# Swapping side chains on an antibody against a DUF2533 protein

The target is a DUF2533 domain-containing protein from Bacillales, possibly just one domain of it, and the binder is an antibody Fv. Every structure here is modelled, and every verdict on binding comes from computation rather than measurement.

Target sequence: MRILPTVYKAKSEIARLEKYVFLAESYGEQTLEKQIIKHYAYIGSISKTVAHLNEKRANEGLAPIELSYAKEVIQSKPADALHRMVRTRYRQKMRHLQY

Starting design: VH: EVHLQQSGPELVKPGASVKMSCKTSGYTFTKGNMHWMKQSHGKSLEWIGGILPSNSVTTYNQKFKVRATLTVGRSSSTAYMDLRSLTSEDSAVYYCVRIAKSLFVIEDVWGAGTTVTVSS VL: DIVLTQSPGSLTVSLGQRATISCRASESVLFYGINYLHWYQQKPGQSPKLLIYRGSNLEFGIPARFNGSGSGTDFALTINPVEADDVATYFCQQDTNSPRTFGGGTKLEIK

Residues are numbered sequentially along each chain, not by an antibody numbering scheme.

The heavy chain starts out against a target helix. Its Asn33, Leu52, Val57 and Thr59 gather around the target's Phe22, and its Lys101 forms a salt bridge with the target's Glu25. Light-chain Phe31 and Tyr32 cover a second helical patch, made of Lys38, His39, Tyr42 and Ile43. Light-chain Thr96, Asn97 and Ser98, in CDR-L3, supply hydrogen bonds to the target's Lys38 and the stretch from Ser26 to Gln30.

Each candidate is built on the best design so far, called the parent sequence.

## 1. Light-chain Ser98Gly

Judged against the parent sequence, Ser98Gly has a looser predicted hold on the target. The serine rests on the target's Ser26 and hydrogen-bonds to its backbone, while its own backbone bonds to Gln30. With glycine, the model finds no reliable pose. Losing the hydroxyl and adding flexibility may unsettle the loop in this setting, and serine stays.

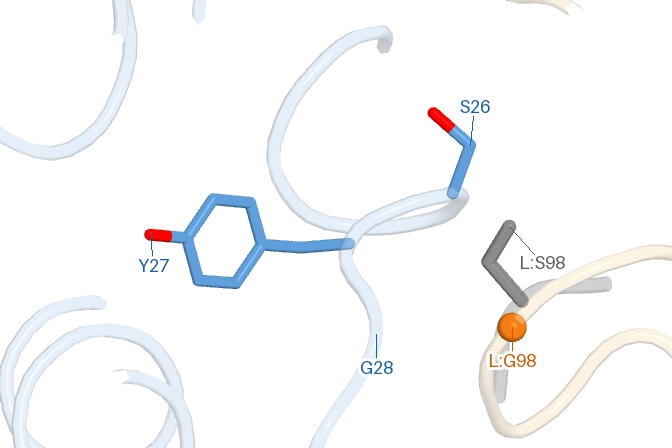
Light-chain Ser98Gly beside target Ser26, Tyr27 and Gly28, with the old side chain in gray, the new in orange and the target's residues in blue. The close-ups each come from a single predicted structure, whose polar contacts are dashed; some don't hold up in repeat predictions, and the text doesn't count them.

## 2. Light-chain Tyr36Leu

With Tyr36Leu, the binder is predicted to outperform the parent sequence. Neither residue at this CDR-L1 position keeps a steady contact with the target. Elsewhere, light-chain Asn97 gives up its hydrogen bonds to the Glu29 and Lys38 side chains and bonds to the Glu29 backbone instead. The contacts don't explain the gain, though a smaller side chain might let the loops settle differently. Leu36 is carried forward.

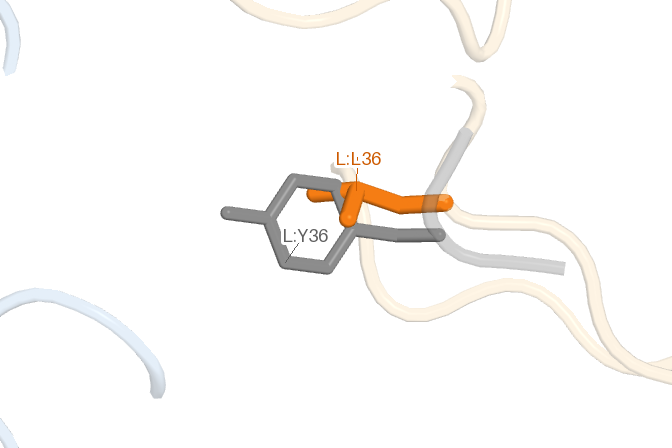
Light-chain Tyr36Leu, with no target residue close enough to be drawn.

## 3. Light-chain Tyr32Thr

It would seem that Tyr32Thr leaves predicted affinity far lower. The tyrosine lies against the target's His39, Tyr42 and Ile43 and hydrogen-bonds to His39. Threonine only grazes Tyr42 and Ile43. It too has a hydroxyl, but probably lacks the reach and broad ring surface this patch calls for. Tyrosine remains.

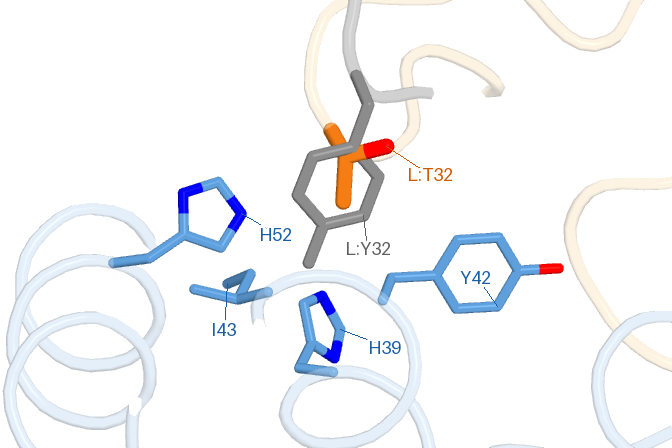
Light-chain Tyr32Thr with target His39, Tyr42, Ile43 and His52.

## 4. Light-chain Ser98Gly

On the parent sequence that now carries Leu36, Ser98Gly gives a looser modelled grip. The serine's hydrogen bonds to the target's Ser26 and Gln30 disappear, and glycine merely brushes Tyr27 and Gly28. Nothing here appears to replace the lost bonds, so the swap is dropped.

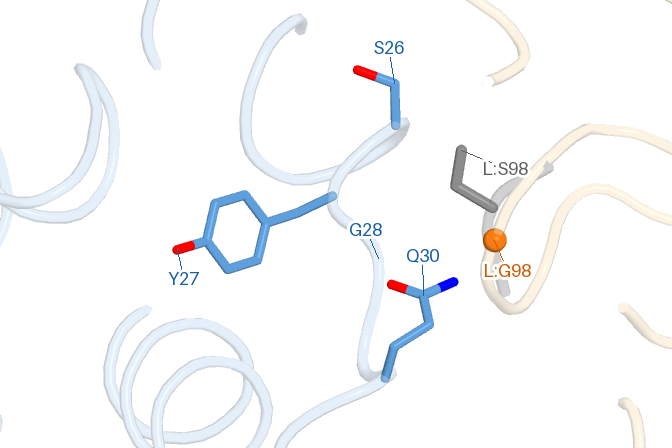
Light-chain Ser98Gly with target Ser26, Tyr27, Gly28 and Gln30.

## 5. Heavy-chain Asn33Pro

The Asn33Pro candidate is expected to perform much like the parent sequence. Asparagine and proline both sit against the target's Phe22, which suggests that this CDR-H1 position contributes a compact surface more than a polar group. With no clear gain, asparagine is kept.

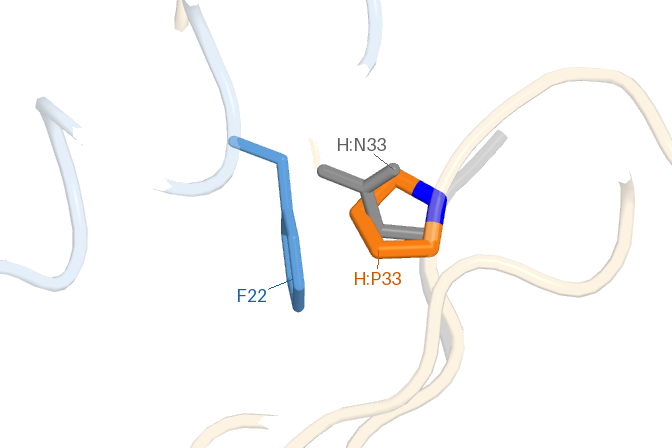
Heavy-chain Asn33Pro next to target Phe22.

## 6. Heavy-chain Gly50Ser

Gly50Ser appears to leave computed affinity much lower. The glycine, in CDR-H2, makes only glancing contact with the target's Phe22, yet with serine no dependable pose emerges. Glycine's value may be the room it leaves beside that ring, where even a small side chain could intrude. It stays in place.

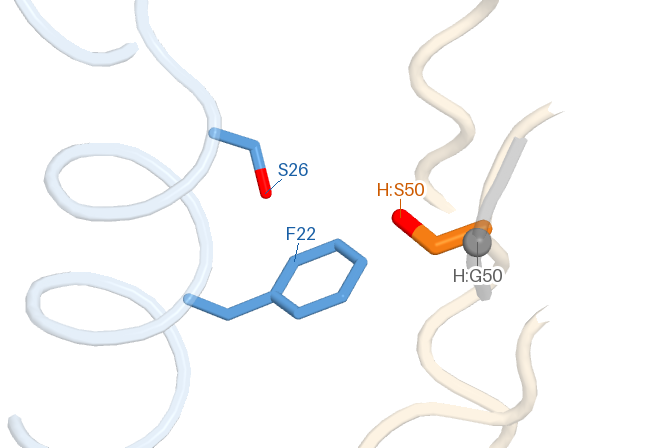
Heavy-chain Gly50Ser laid onto the parent sequence's pose, with target Phe22 and Ser26.

## 7. Light-chain Phe31Val

Compared with the parent sequence, Phe31Val is predicted to hold the target far more loosely. The phenylalanine nestles against the target's Lys38, His39 and Tyr42, whereas the valine candidate cannot be placed with confidence. Being hydrophobic is apparently not enough: a short, branched side chain probably cannot span the surface that a flat ring covers. Phe31 is retained.

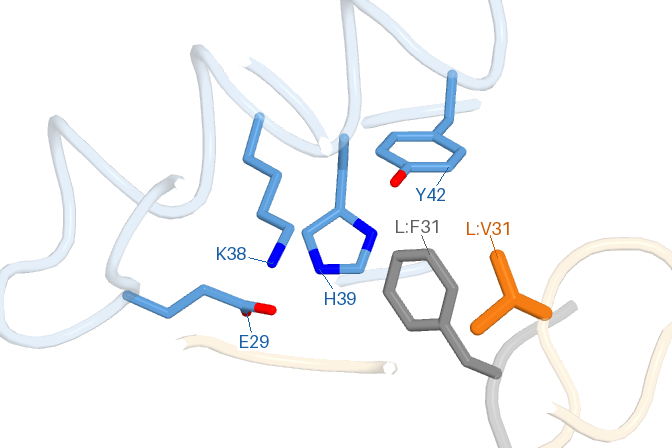
Light-chain Phe31Val with target Glu29, Lys38, His39 and Tyr42.

## 8. Light-chain Asp95Thr + Arg100Phe

With Asp95Thr + Arg100Phe, the binder outperforms the parent sequence in the prediction. Position 95 only skims the target's Glu25, before and after. Arg100 has no lasting target contact, but phenylalanine there packs against Ser26.

The ring may fill out the interface, and removing the aspartate may ease repulsion from Glu25. Since the two CDR-L3 swaps arrive together, neither can be given the credit. Both join the parent sequence.

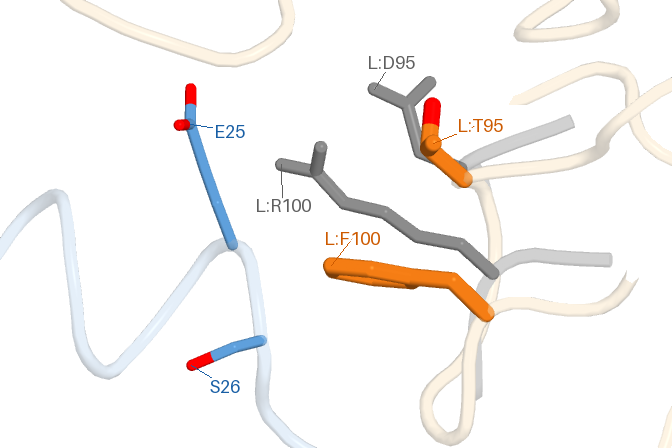
Light-chain Asp95Thr + Arg100Phe with target Glu25 and Ser26.

## 9. Light-chain Ser98His

Predicted affinity looks far lower with Ser98His. In this parent sequence, the serine touches the target's Ser26 and Tyr27 and hydrogen-bonds to the Ser26 backbone. Histidine loses that bond and lies against Ser26 and Gly28, although the backbone bond to Gln30 survives. Its ring is plausibly too bulky for such a close approach to the target's loop, and the swap is set aside.

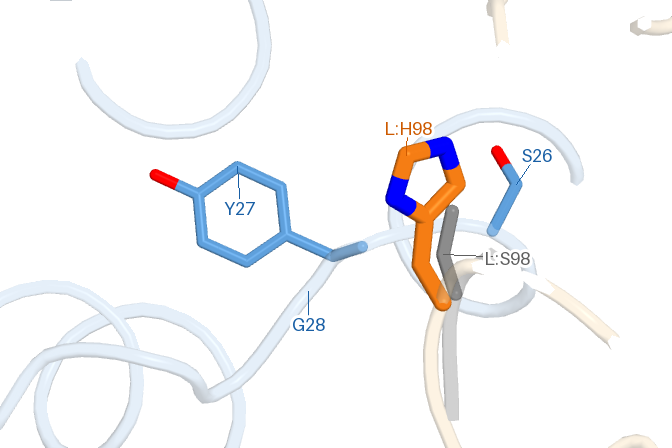
Light-chain Ser98His with target Ser26, Tyr27 and Gly28.

## 10. Heavy-chain Gly50Tyr

Set against the parent sequence, Gly50Tyr has a much looser computed hold. Where glycine just grazes the target's Phe22, tyrosine leaves the model without a trustworthy pose. A small side chain and a large one have now fared alike, supporting the inference that this spot needs to be empty. Glycine remains.

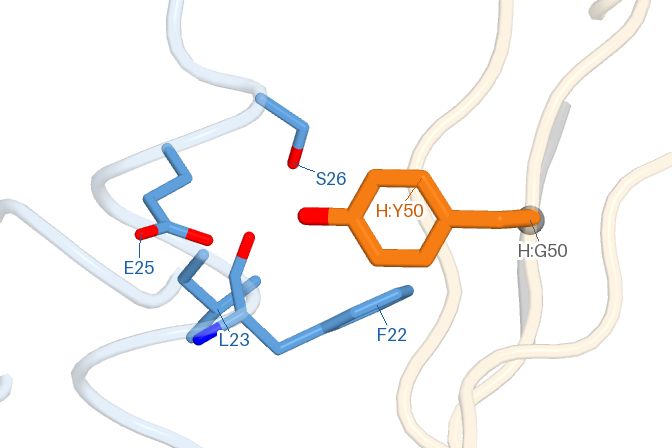
Heavy-chain Gly50Tyr laid onto the parent sequence's pose, with target Phe22, Leu23, Glu25 and Ser26.

## 11. Light-chain Ser98Gly

Made alongside Leu36, Thr95 and Phe100, Ser98Gly is predicted to outperform the parent sequence. In place of the serine's side-chain bond, glycine forms backbone-to-backbone hydrogen bonds with the target's Ser26 and Tyr27, and it keeps the bond to Gln30.

Other light-chain contacts shift too. Asp1 gains a hydrogen bond to the target's Gln30, Asn97 moves from the Glu29 backbone back to the Glu29 and Lys38 side chains, and Tyr32 loses touch with His52.

This same swap loses in candidates 1 and 4, and what separates this candidate from the latter is Thr95 and Phe100. One or both may position CDR-L3 so that glycine lets the two backbones meet. Gly98 is carried forward.

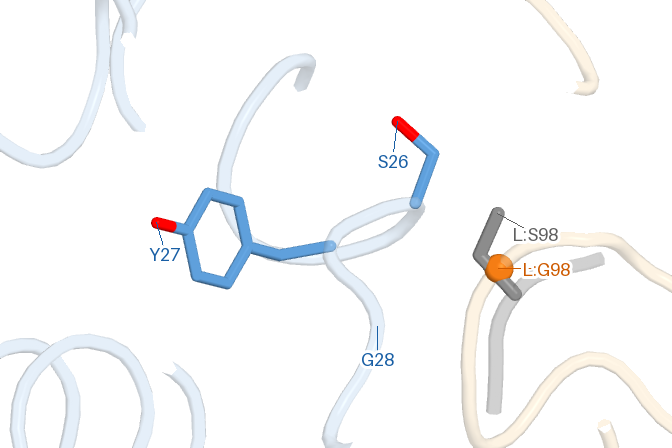
Light-chain Ser98Gly with target Ser26, Tyr27 and Gly28.

## 12. Heavy-chain Leu52Phe

Leu52Phe seems to leave modelled affinity lower. Both side chains lie against the target's Glu18, Lys19 and Phe22, so the contacts alone don't account for the drop. The larger, stiffer ring may simply fit this helix face less comfortably. Leucine stays.

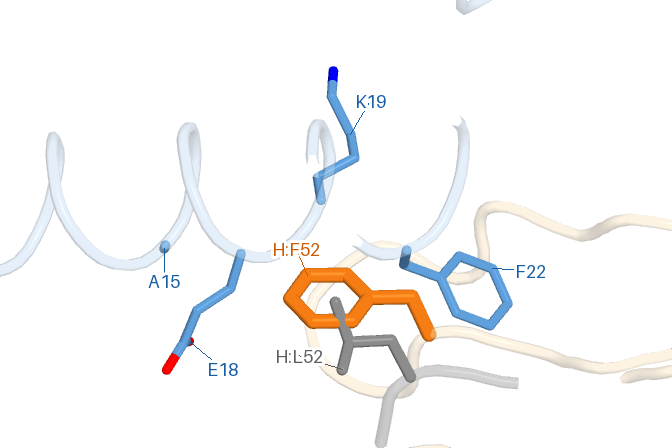
Heavy-chain Leu52Phe with target Ala15, Glu18, Lys19 and Phe22.

## 13. Light-chain Tyr32Asn + Asn97Thr

Relative to the parent sequence, Tyr32Asn + Asn97Thr has a looser predicted hold. Asparagine at 32 keeps none of the tyrosine's steady contacts with the target's His39, Tyr42 and Ile43. Threonine at 97 trades hydrogen bonds with the Glu29 and Lys38 side chains for bonds to the backbone of Tyr27 and Glu29. Candidate 3 makes the missing ring a likely cause, but this pairing cannot separate the two effects. Neither swap is kept.

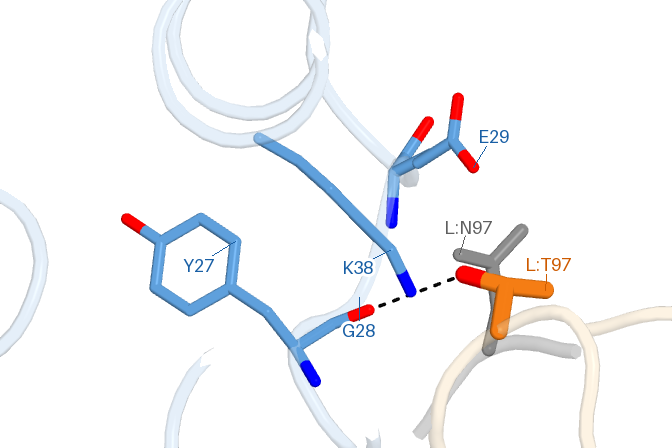
Light-chain Asn97Thr with target Tyr27, Gly28, Glu29 and Lys38.

## 14. Heavy-chain Lys101Arg

With Lys101Arg, the binder is expected to perform about as well as the parent sequence. The lysine, in CDR-H3, forms a salt bridge with the target's Glu25, while arginine makes no consistent contact. The bridge may contribute little, or the retained positive charge may still help from a distance. Lysine is kept.

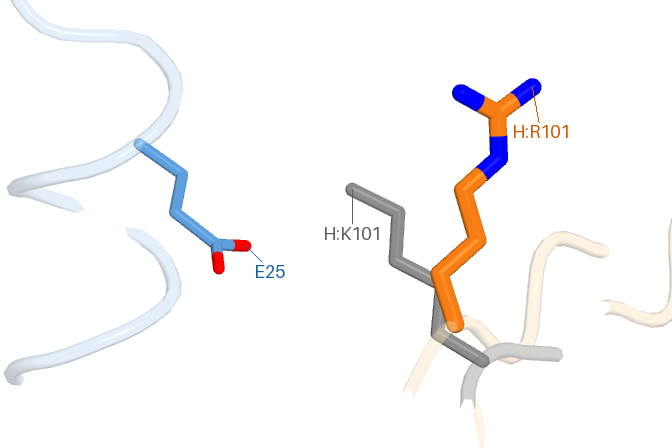
Heavy-chain Lys101Arg near target Glu25.

## 15. Light-chain Asn97Ser

It would seem that Asn97Ser leaves predicted affinity about where it was. Asparagine leans on the target's Glu29 and hydrogen-bonds to it and to Lys38. The shorter serine bonds to the Glu29 backbone instead. This position appears to accept more than one hydrogen-bonding arrangement, and the parent sequence is unchanged.

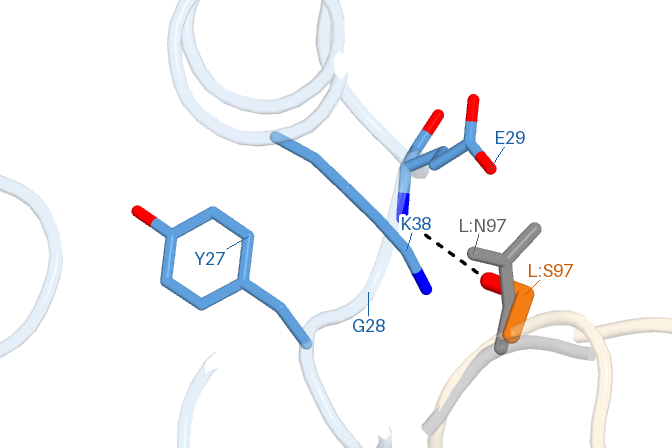
Light-chain Asn97Ser with target Tyr27, Gly28, Glu29 and Lys38.

## The final design

The best design is candidate 11, carrying light-chain Tyr36Leu + Asp95Thr + Ser98Gly + Arg100Phe and an unchanged heavy chain. It is predicted to bind far better than the starting design, and its interface is modelled with confidence.

Final sequence: VH: EVHLQQSGPELVKPGASVKMSCKTSGYTFTKGNMHWMKQSHGKSLEWIGGILPSNSVTTYNQKFKVRATLTVGRSSSTAYMDLRSLTSEDSAVYYCVRIAKSLFVIEDVWGAGTTVTVSS VL: DIVLTQSPGSLTVSLGQRATISCRASESVLFYGINLLHWYQQKPGQSPKLLIYRGSNLEFGIPARFNGSGSGTDFALTINPVEADDVATYFCQQTTNGPFTFGGGTKLEIK

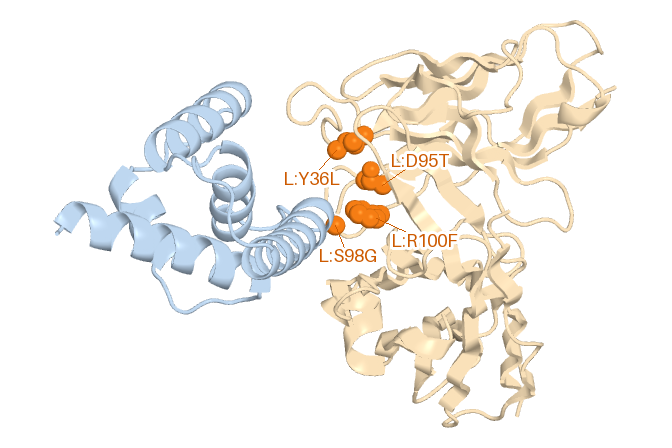
The whole final complex, with the target in pale blue, the binder in pale orange and the side chains that differ from the start as orange spheres.

## What this target wants

On the target's Lys38, His39, Tyr42 and Ile43, the predictions favor aromatic rings: light-chain Phe31, and Tyr32 with its hydrogen bond to His39. Around the target's Phe22, they favor modest side chains, with leucine at heavy-chain 52, asparagine or proline at 33, and glycine at 50. Heavy-chain Val57 and Thr59 complete that patch, though neither is varied here.

Along the target's Glu25 to Gln30, the predictions favor a close backbone fit through light-chain Gly98, but only in the company of the Thr95 and Phe100 pair. Leucine is preferred to tyrosine at light-chain 36, despite making no steady contact. There is some latitude at light-chain 97 (asparagine or serine) and heavy-chain 101 (lysine or arginine).

The changes to avoid, going by these predictions, are shrinking the rings at light-chain 31 and 32, adding a side chain at heavy-chain 50, and adding bulk at heavy-chain 52 or light-chain 98.